# Side-chain edits in a nanobody designed against a Stachybotrys velvet domain

A binder at this site has to cover aromatic and methionine side chains on the target's strands while accommodating the charged and polar groups around them. Burying the nonpolar surface is generally favorable, but burying a polar group without a partner carries a cost. The target is a velvet domain-containing protein from Stachybotrys, possibly a single domain of it, and the binder is a 123-residue nanobody (VHH). All structures and outcomes described here come from computation, and no affinity has been measured.

Target sequence: MPSASIVRQPPHRAPLNAPMSPQPSVELRVRNSQANAYYFCMAVLVDVHGQVIDKGLAGDNMPGGVAGRRSGNRTPITFEFVDLEVGVVCHCAIRIDIYLMDQTGSNLVAQVTTRDIEVCNN

Starting nanobody sequence: QVQLQESGGGLVQPGGSLRLSCAASGDISDVYAMGWYRQAPGHQRELVAVKFKGPYRFYTESVKGRFTISRDNARKMVYLQMNSLKPEDTAVYYCNAEAIRRYSPPNEVYNYWGQGTQVTVSS

Residues are numbered sequentially along each chain, without an antibody numbering scheme. In the starting model, the binder's Y32, F52, F58 and I100 cover a patch formed by the target's Y38, F40, M42, M62, Y99 and M101. The binder's framework meets the target loop around Q103, and its CDR3 makes polar contacts with the target's D54, R95, D97 and S106. Each trial makes one edit to the binder and is compared with the best design so far.

Trial 1. E98Q, in CDR3, is predicted to be tolerated. The glutamate hydrogen-bonds to the target's S106, and the glutamine keeps that bond while resting against the serine. In this design a neutral amide appears able to stand in for the carboxylate. With no gain, the starting design stays.

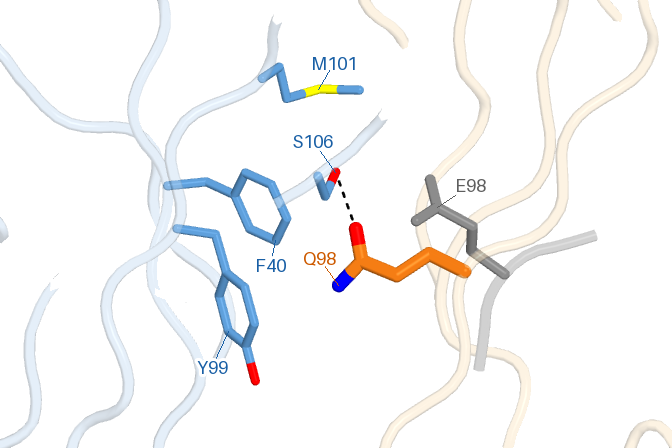
Close-up of E98Q with target F40, Y99, M101 and S106, showing the old side chain in gray, the new one in orange and the target's residues in blue. Only one of the repeated predictions is pictured each time, with dashes for its possible hydrogen bonds; some don't hold up in repeat predictions, and the text doesn't count them.

Trial 2. Y103Q, also in CDR3, leaves predicted binding about the same. The tyrosine lies against the target's D54 and hydrogen-bonds to it, whereas the glutamine only grazes the target's V52 and R95. The contact with D54 therefore seems to contribute little. The edit is not kept.

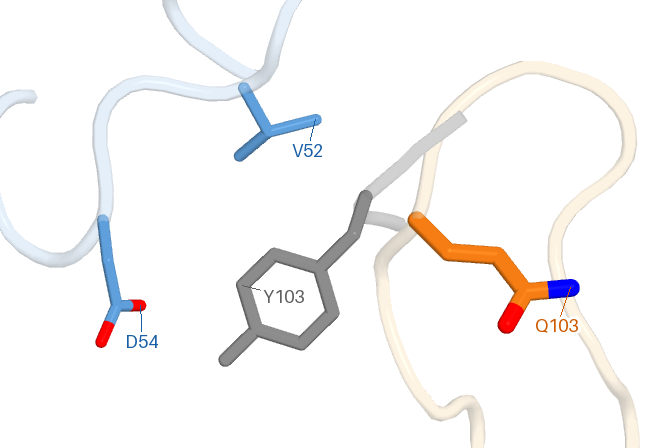
The Y103Q edit beside target V52 and D54.

Trial 3. N107P, in CDR3, is predicted to improve binding. The asparagine hydrogen-bonds to the target's R95, D97 and Y99, and the proline gives up those bonds to sit against the target's D97 and L108. The binder's Y37, V50 and E98 also gain contact with the target's Q103, M101 and S106, respectively. Proline may steady the loop and offer nonpolar surface that is worth more than hydrogen bonds competing with water. This becomes the best design so far.

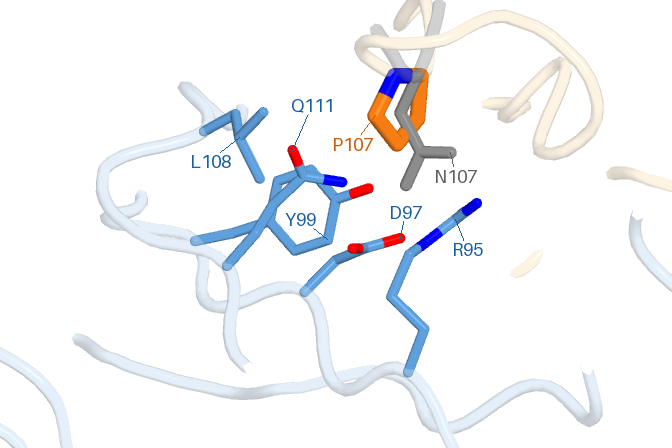
The N107P edit with target R95, D97, Y99, L108 and Q111.

Trial 4. F52T, in CDR2, is predicted to be damaging. The phenylalanine ring lies against the target's F40, M62 and M101, while the threonine makes no consistent contact. A short, polar side chain probably leaves this nonpolar patch uncovered. F52 is retained.

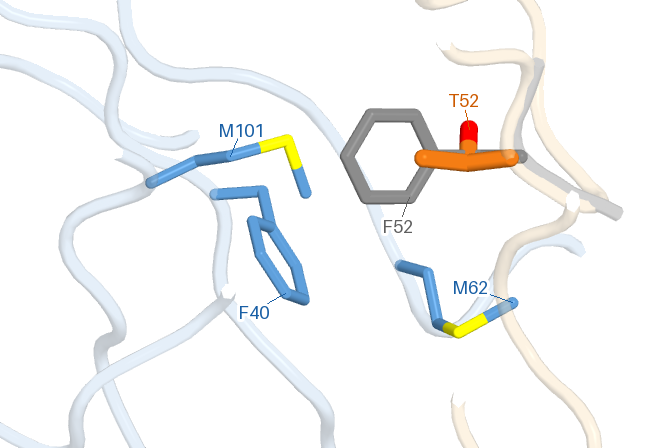
Binder position 52 in the F52T edit, with target F40, M62 and M101.

Trial 5. With V109N, in CDR3, the nanobody is predicted to bind more weakly. The valine rests against the target's Y99. The asparagine variant cannot be placed reliably on the target, so its contacts are unknown. A polar amide may be a poor neighbor for the tyrosine ring, and V109 stays.

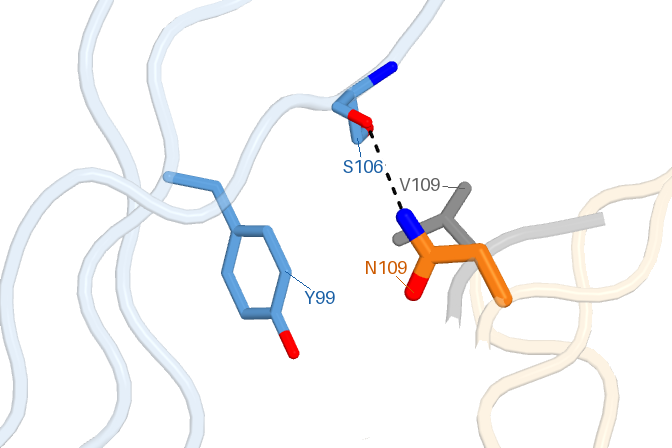
The V109N edit near target Y99 and S106.

Trial 6. Y59F, in CDR2, is predicted to be tolerated. Neither residue makes a lasting contact with the target, which may be why removing the hydroxyl matters little. The binder's Y37 leaves the target's Q103, and its Y103 leaves the target's D54, without evident cost. The best design so far is unchanged.

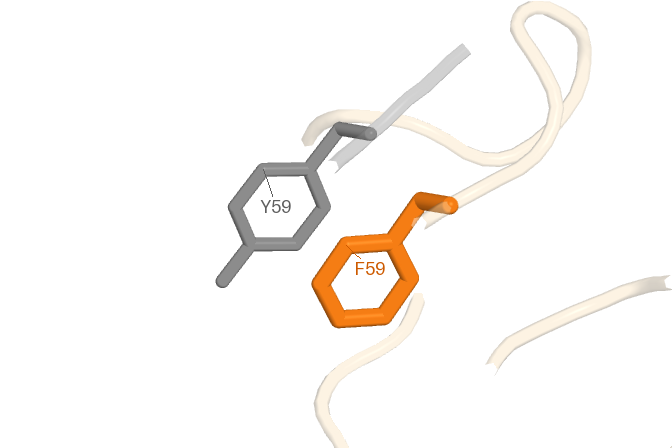
Close-up of Y59F, with no target residue near enough to be drawn.

Trial 7. Y32F, in CDR1, is predicted to be advantageous. The tyrosine contacts the target's M42 and M62, and its initial hydrogen bond to the target's S106 is already absent. The phenylalanine keeps both methionines and adds the target's F40, suggesting that the ring fits this nonpolar patch better without a hydroxyl. In CDR3, Y103 gains contact with the target's V44 and a backbone hydrogen bond to its R95, while I100 leaves the target's Y99 and R102 loses the target's V44 and its salt bridge with D54. Y32F is carried forward alongside N107P.

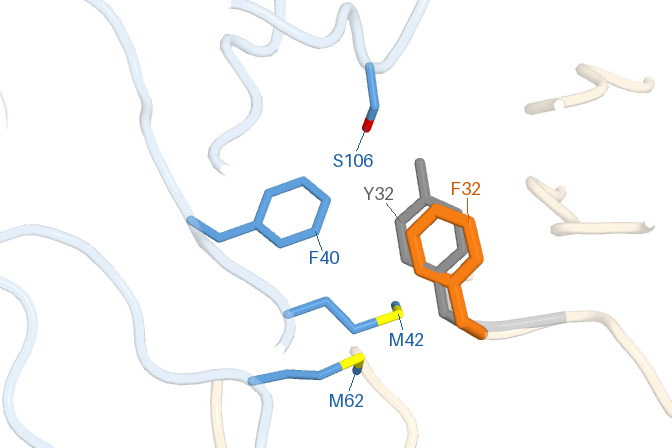
The Y32F edit among target F40, M42, M62 and S106.

Trial 8. P107D is predicted to impair binding. The proline rests on the target's L108, whereas the aspartate forms a salt bridge with the target's R95 but also lies close to the like charge of D97. The binder's Y103 loses its recent contacts. Repulsion and the loss of proline's rigid, nonpolar ring plausibly outweigh the salt bridge, consistent with proline also outperforming asparagine. P107 remains.

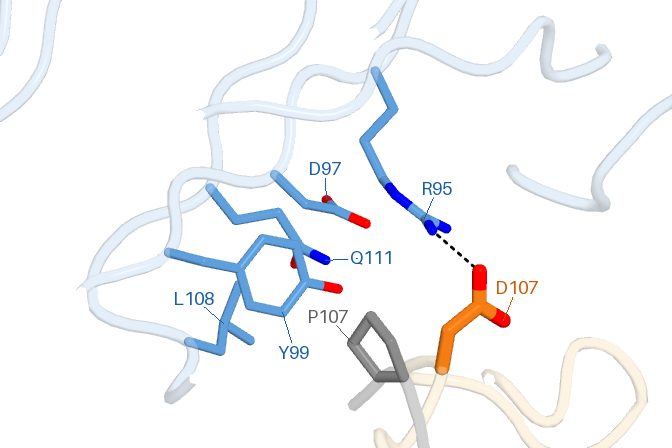
The P107D edit with target R95, D97, Y99, L108 and Q111.

Trial 9. N111R, in CDR3, is predicted to be damaging. The asparagine hydrogen-bonds to the backbone of the target's T104. The arginine keeps that bond and adds others to the target's S106 backbone and N107. However, the binder's R45 loses its hydrogen bond to the target's Q103 backbone, and CDR3 contacts shift. The longer side chain may disturb the fit around this target loop, and it is not adopted.

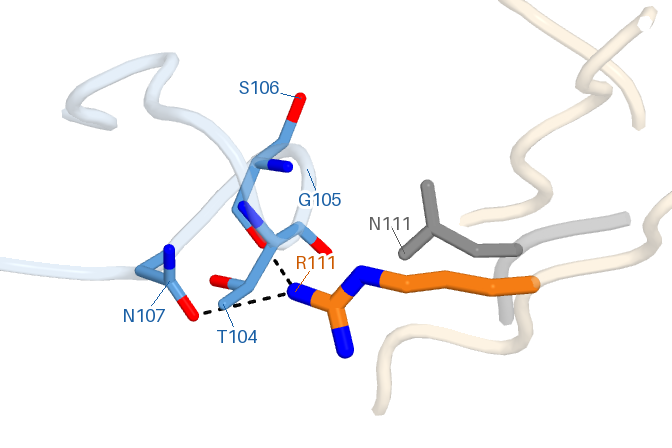
The N111R edit beside target T104, G105, S106 and N107.

Trial 10. With G54L, in CDR2, the design is predicted to bind far more weakly. The glycine only brushes the target's M62, and the leucine makes fuller contact with it. The binder's I100 regains the target's Y99, while R45 loses its bond to the target's Q103. These contacts do not explain so large a drop. The loop may need a backbone shape that glycine adopts most easily, and G54 stays.

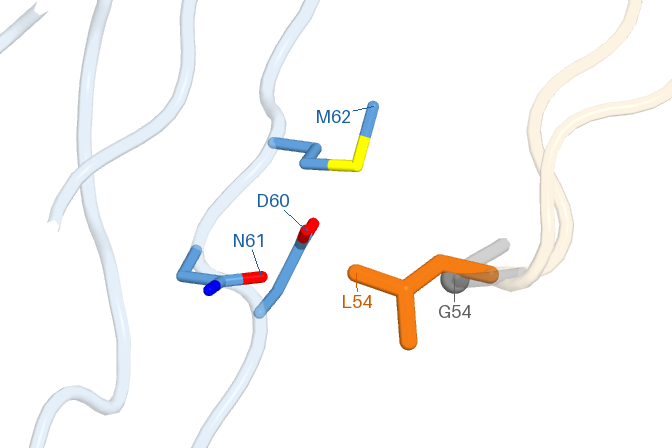
The G54L edit next to target D60, N61 and M62.

Trial 11. F58S, in CDR2, is predicted to impair binding. The phenylalanine lies against the target's Y38, which the serine hardly reaches. The backbones of the binder's Y59 and T60 gain hydrogen bonds to that tyrosine, but these apparently cannot replace the contact between the rings. F58 is retained.

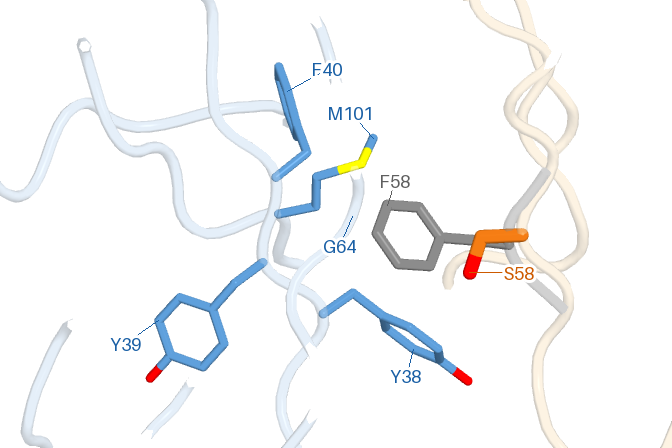
The F58S edit with target Y38, Y39, F40, G64 and M101.

Trial 12. V109R is predicted to be severely damaging. Like the valine, the arginine contacts the target's Y99, and it adds a hydrogen bond to the target's S106, while the binder's R45 again loses its bond to the target's Q103. Together with V109N, this suggests that the position suits a compact, nonpolar side chain and has little tolerance for polarity or charge. The edit is discarded.

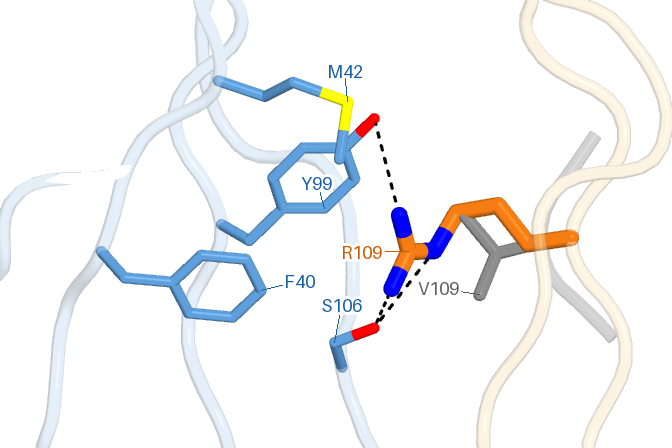
The V109R edit with target F40, M42, Y99 and S106.

Trial 13. E98Q, now in the design carrying Y32F and N107P, is predicted to impair binding. Both residues touch the target's G105 and hydrogen-bond to the backbone and side chain of its S106, but the glutamine lies less snugly against the serine. The binder's Y37 gains a hydrogen bond to the target's D102 backbone, and its Y103 loses the one to the target's R95. These small shifts do not clearly explain the difference from trial 1, and the edit's effect appears to depend on the surrounding design. E98 stays.

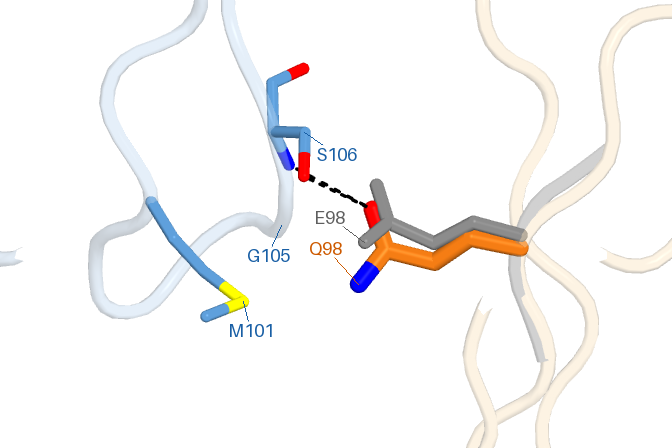
The E98Q edit with target M101, G105 and S106.

Trial 14. With F52M, weaker binding is predicted. The methionine keeps the target's F40 and reaches its Y38, but gives up its M62 and M101. The binder's R102 and Y103 regain polar contacts with the target's D54, while R45 loses its bond to the target's Q103. A flexible chain, although nonpolar, seems unable to cover the patch as the flat ring does. The edit is not kept.

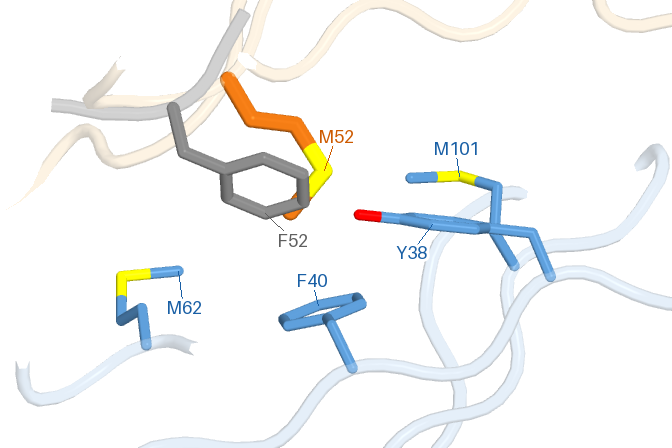
The F52M edit among target Y38, F40, M62 and M101.

Trial 15. P106S, in CDR3, is predicted to be damaging. The proline makes only glancing contact with the target's L108, and the serine has no persistent contact. Elsewhere, the binder's F32 leaves the target's M42, R45 loses its bond to the target's Q103, and CDR3 contacts rearrange. The proline probably matters by shaping the loop, so it remains.

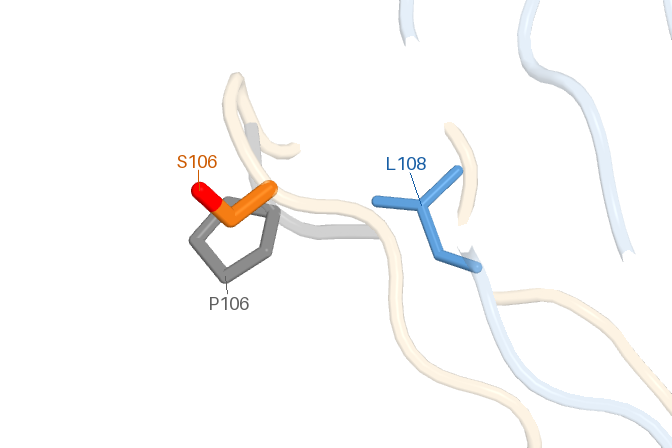
The P106S edit near target L108.

Trial 16. F52I is predicted to impair binding. Of the phenylalanine's partners on the target, F40, M62 and M101, the isoleucine keeps only F40. The salt bridge between the binder's R102 and the target's D54 returns without rescuing the design. Threonine, methionine and isoleucine all fall short, suggesting that the breadth of the aromatic ring matters. F52 stays.

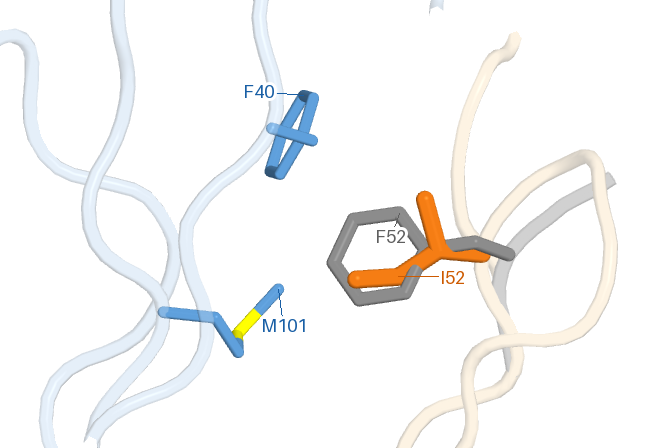
The F52I edit with target F40 and M101, the old binder being laid onto the new pose.

Trial 17. With P55Y, in CDR2, the nanobody is predicted to bind more tightly. The proline scarcely meets the target's D60, whereas the tyrosine lies against it and hydrogen-bonds to it through its own backbone. The binder's K53 and Y56 gain contact with the target's M62 and F40, respectively, and Y37 bonds to the target's D102 backbone, although V50 leaves the target's M101. Replacing proline supplies a backbone NH and may let the loop settle closer, so the benefit need not come from the ring alone. This becomes the best design so far.

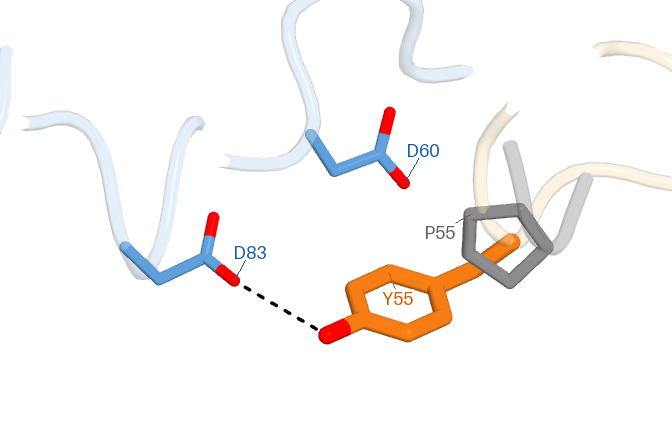
The P55Y edit with target D60 and D83.

Trial 18. D30N, in CDR1, has no clear effect on predicted binding. The aspartate lies near the like-charged D54 of the target in the starting model, but by now neither it nor the asparagine makes a stable contact. There seems to be little repulsion to relieve, and the edit is not adopted.

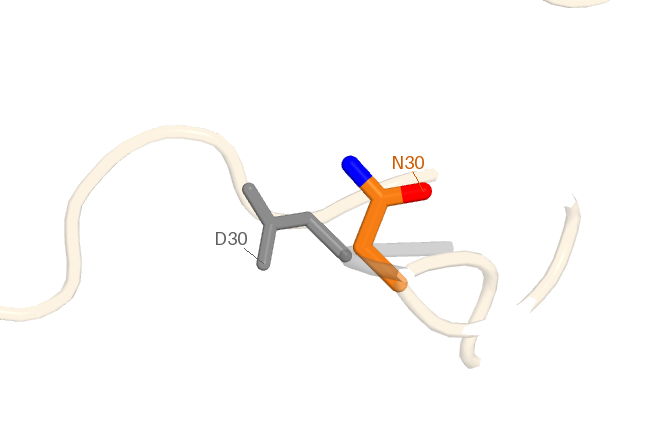
Close-up of D30N, with no target residue within drawing range.

The best design overall comes from trial 17 and carries Y32F, P55Y and N107P. It is predicted to bind far more tightly than the starting design, although confidence in its modelled interface is only moderate.

Final nanobody sequence: QVQLQESGGGLVQPGGSLRLSCAASGDISDVFAMGWYRQAPGHQRELVAVKFKGYYRFYTESVKGRFTISRDNARKMVYLQMNSLKPEDTAVYYCNAEAIRRYSPPPEVYNYWGQGTQVTVSS

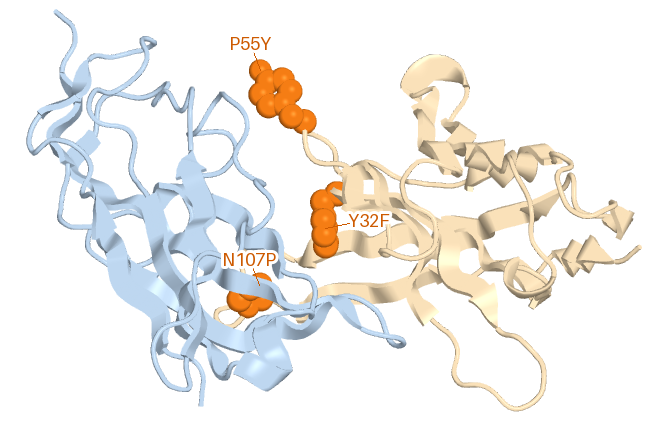
The whole final complex, with the target in pale blue, the binder in pale orange and the side chains that differ from the start as orange spheres.

For this target, the predictions favor aromatic coverage of its Y38, F40, M42, M62 and M101, supplied by phenylalanines at binder positions 32, 52 and 58. They also favor a compact, nonpolar valine at 109 against the target's Y99, and glutamate at 98 and asparagine at 111 beside the target's T104 to S106. Loop shape appears important, with glycine preferred at binder position 54, tyrosine over proline at 55, and prolines at 106 and 107. The binder's Y37, R45, L47, Y56, T60 and I100 also contact the target in the final model, but no edit tests them.

The predictions argue against smaller or nonaromatic residues at binder positions 52 and 58, polar or charged residues at 109, added bulk at 54 or 111, and an acid at 107 beside the target's D97. They do not favor adding hydrogen bonds or salt bridges at the expense of nonpolar fit or loop shape.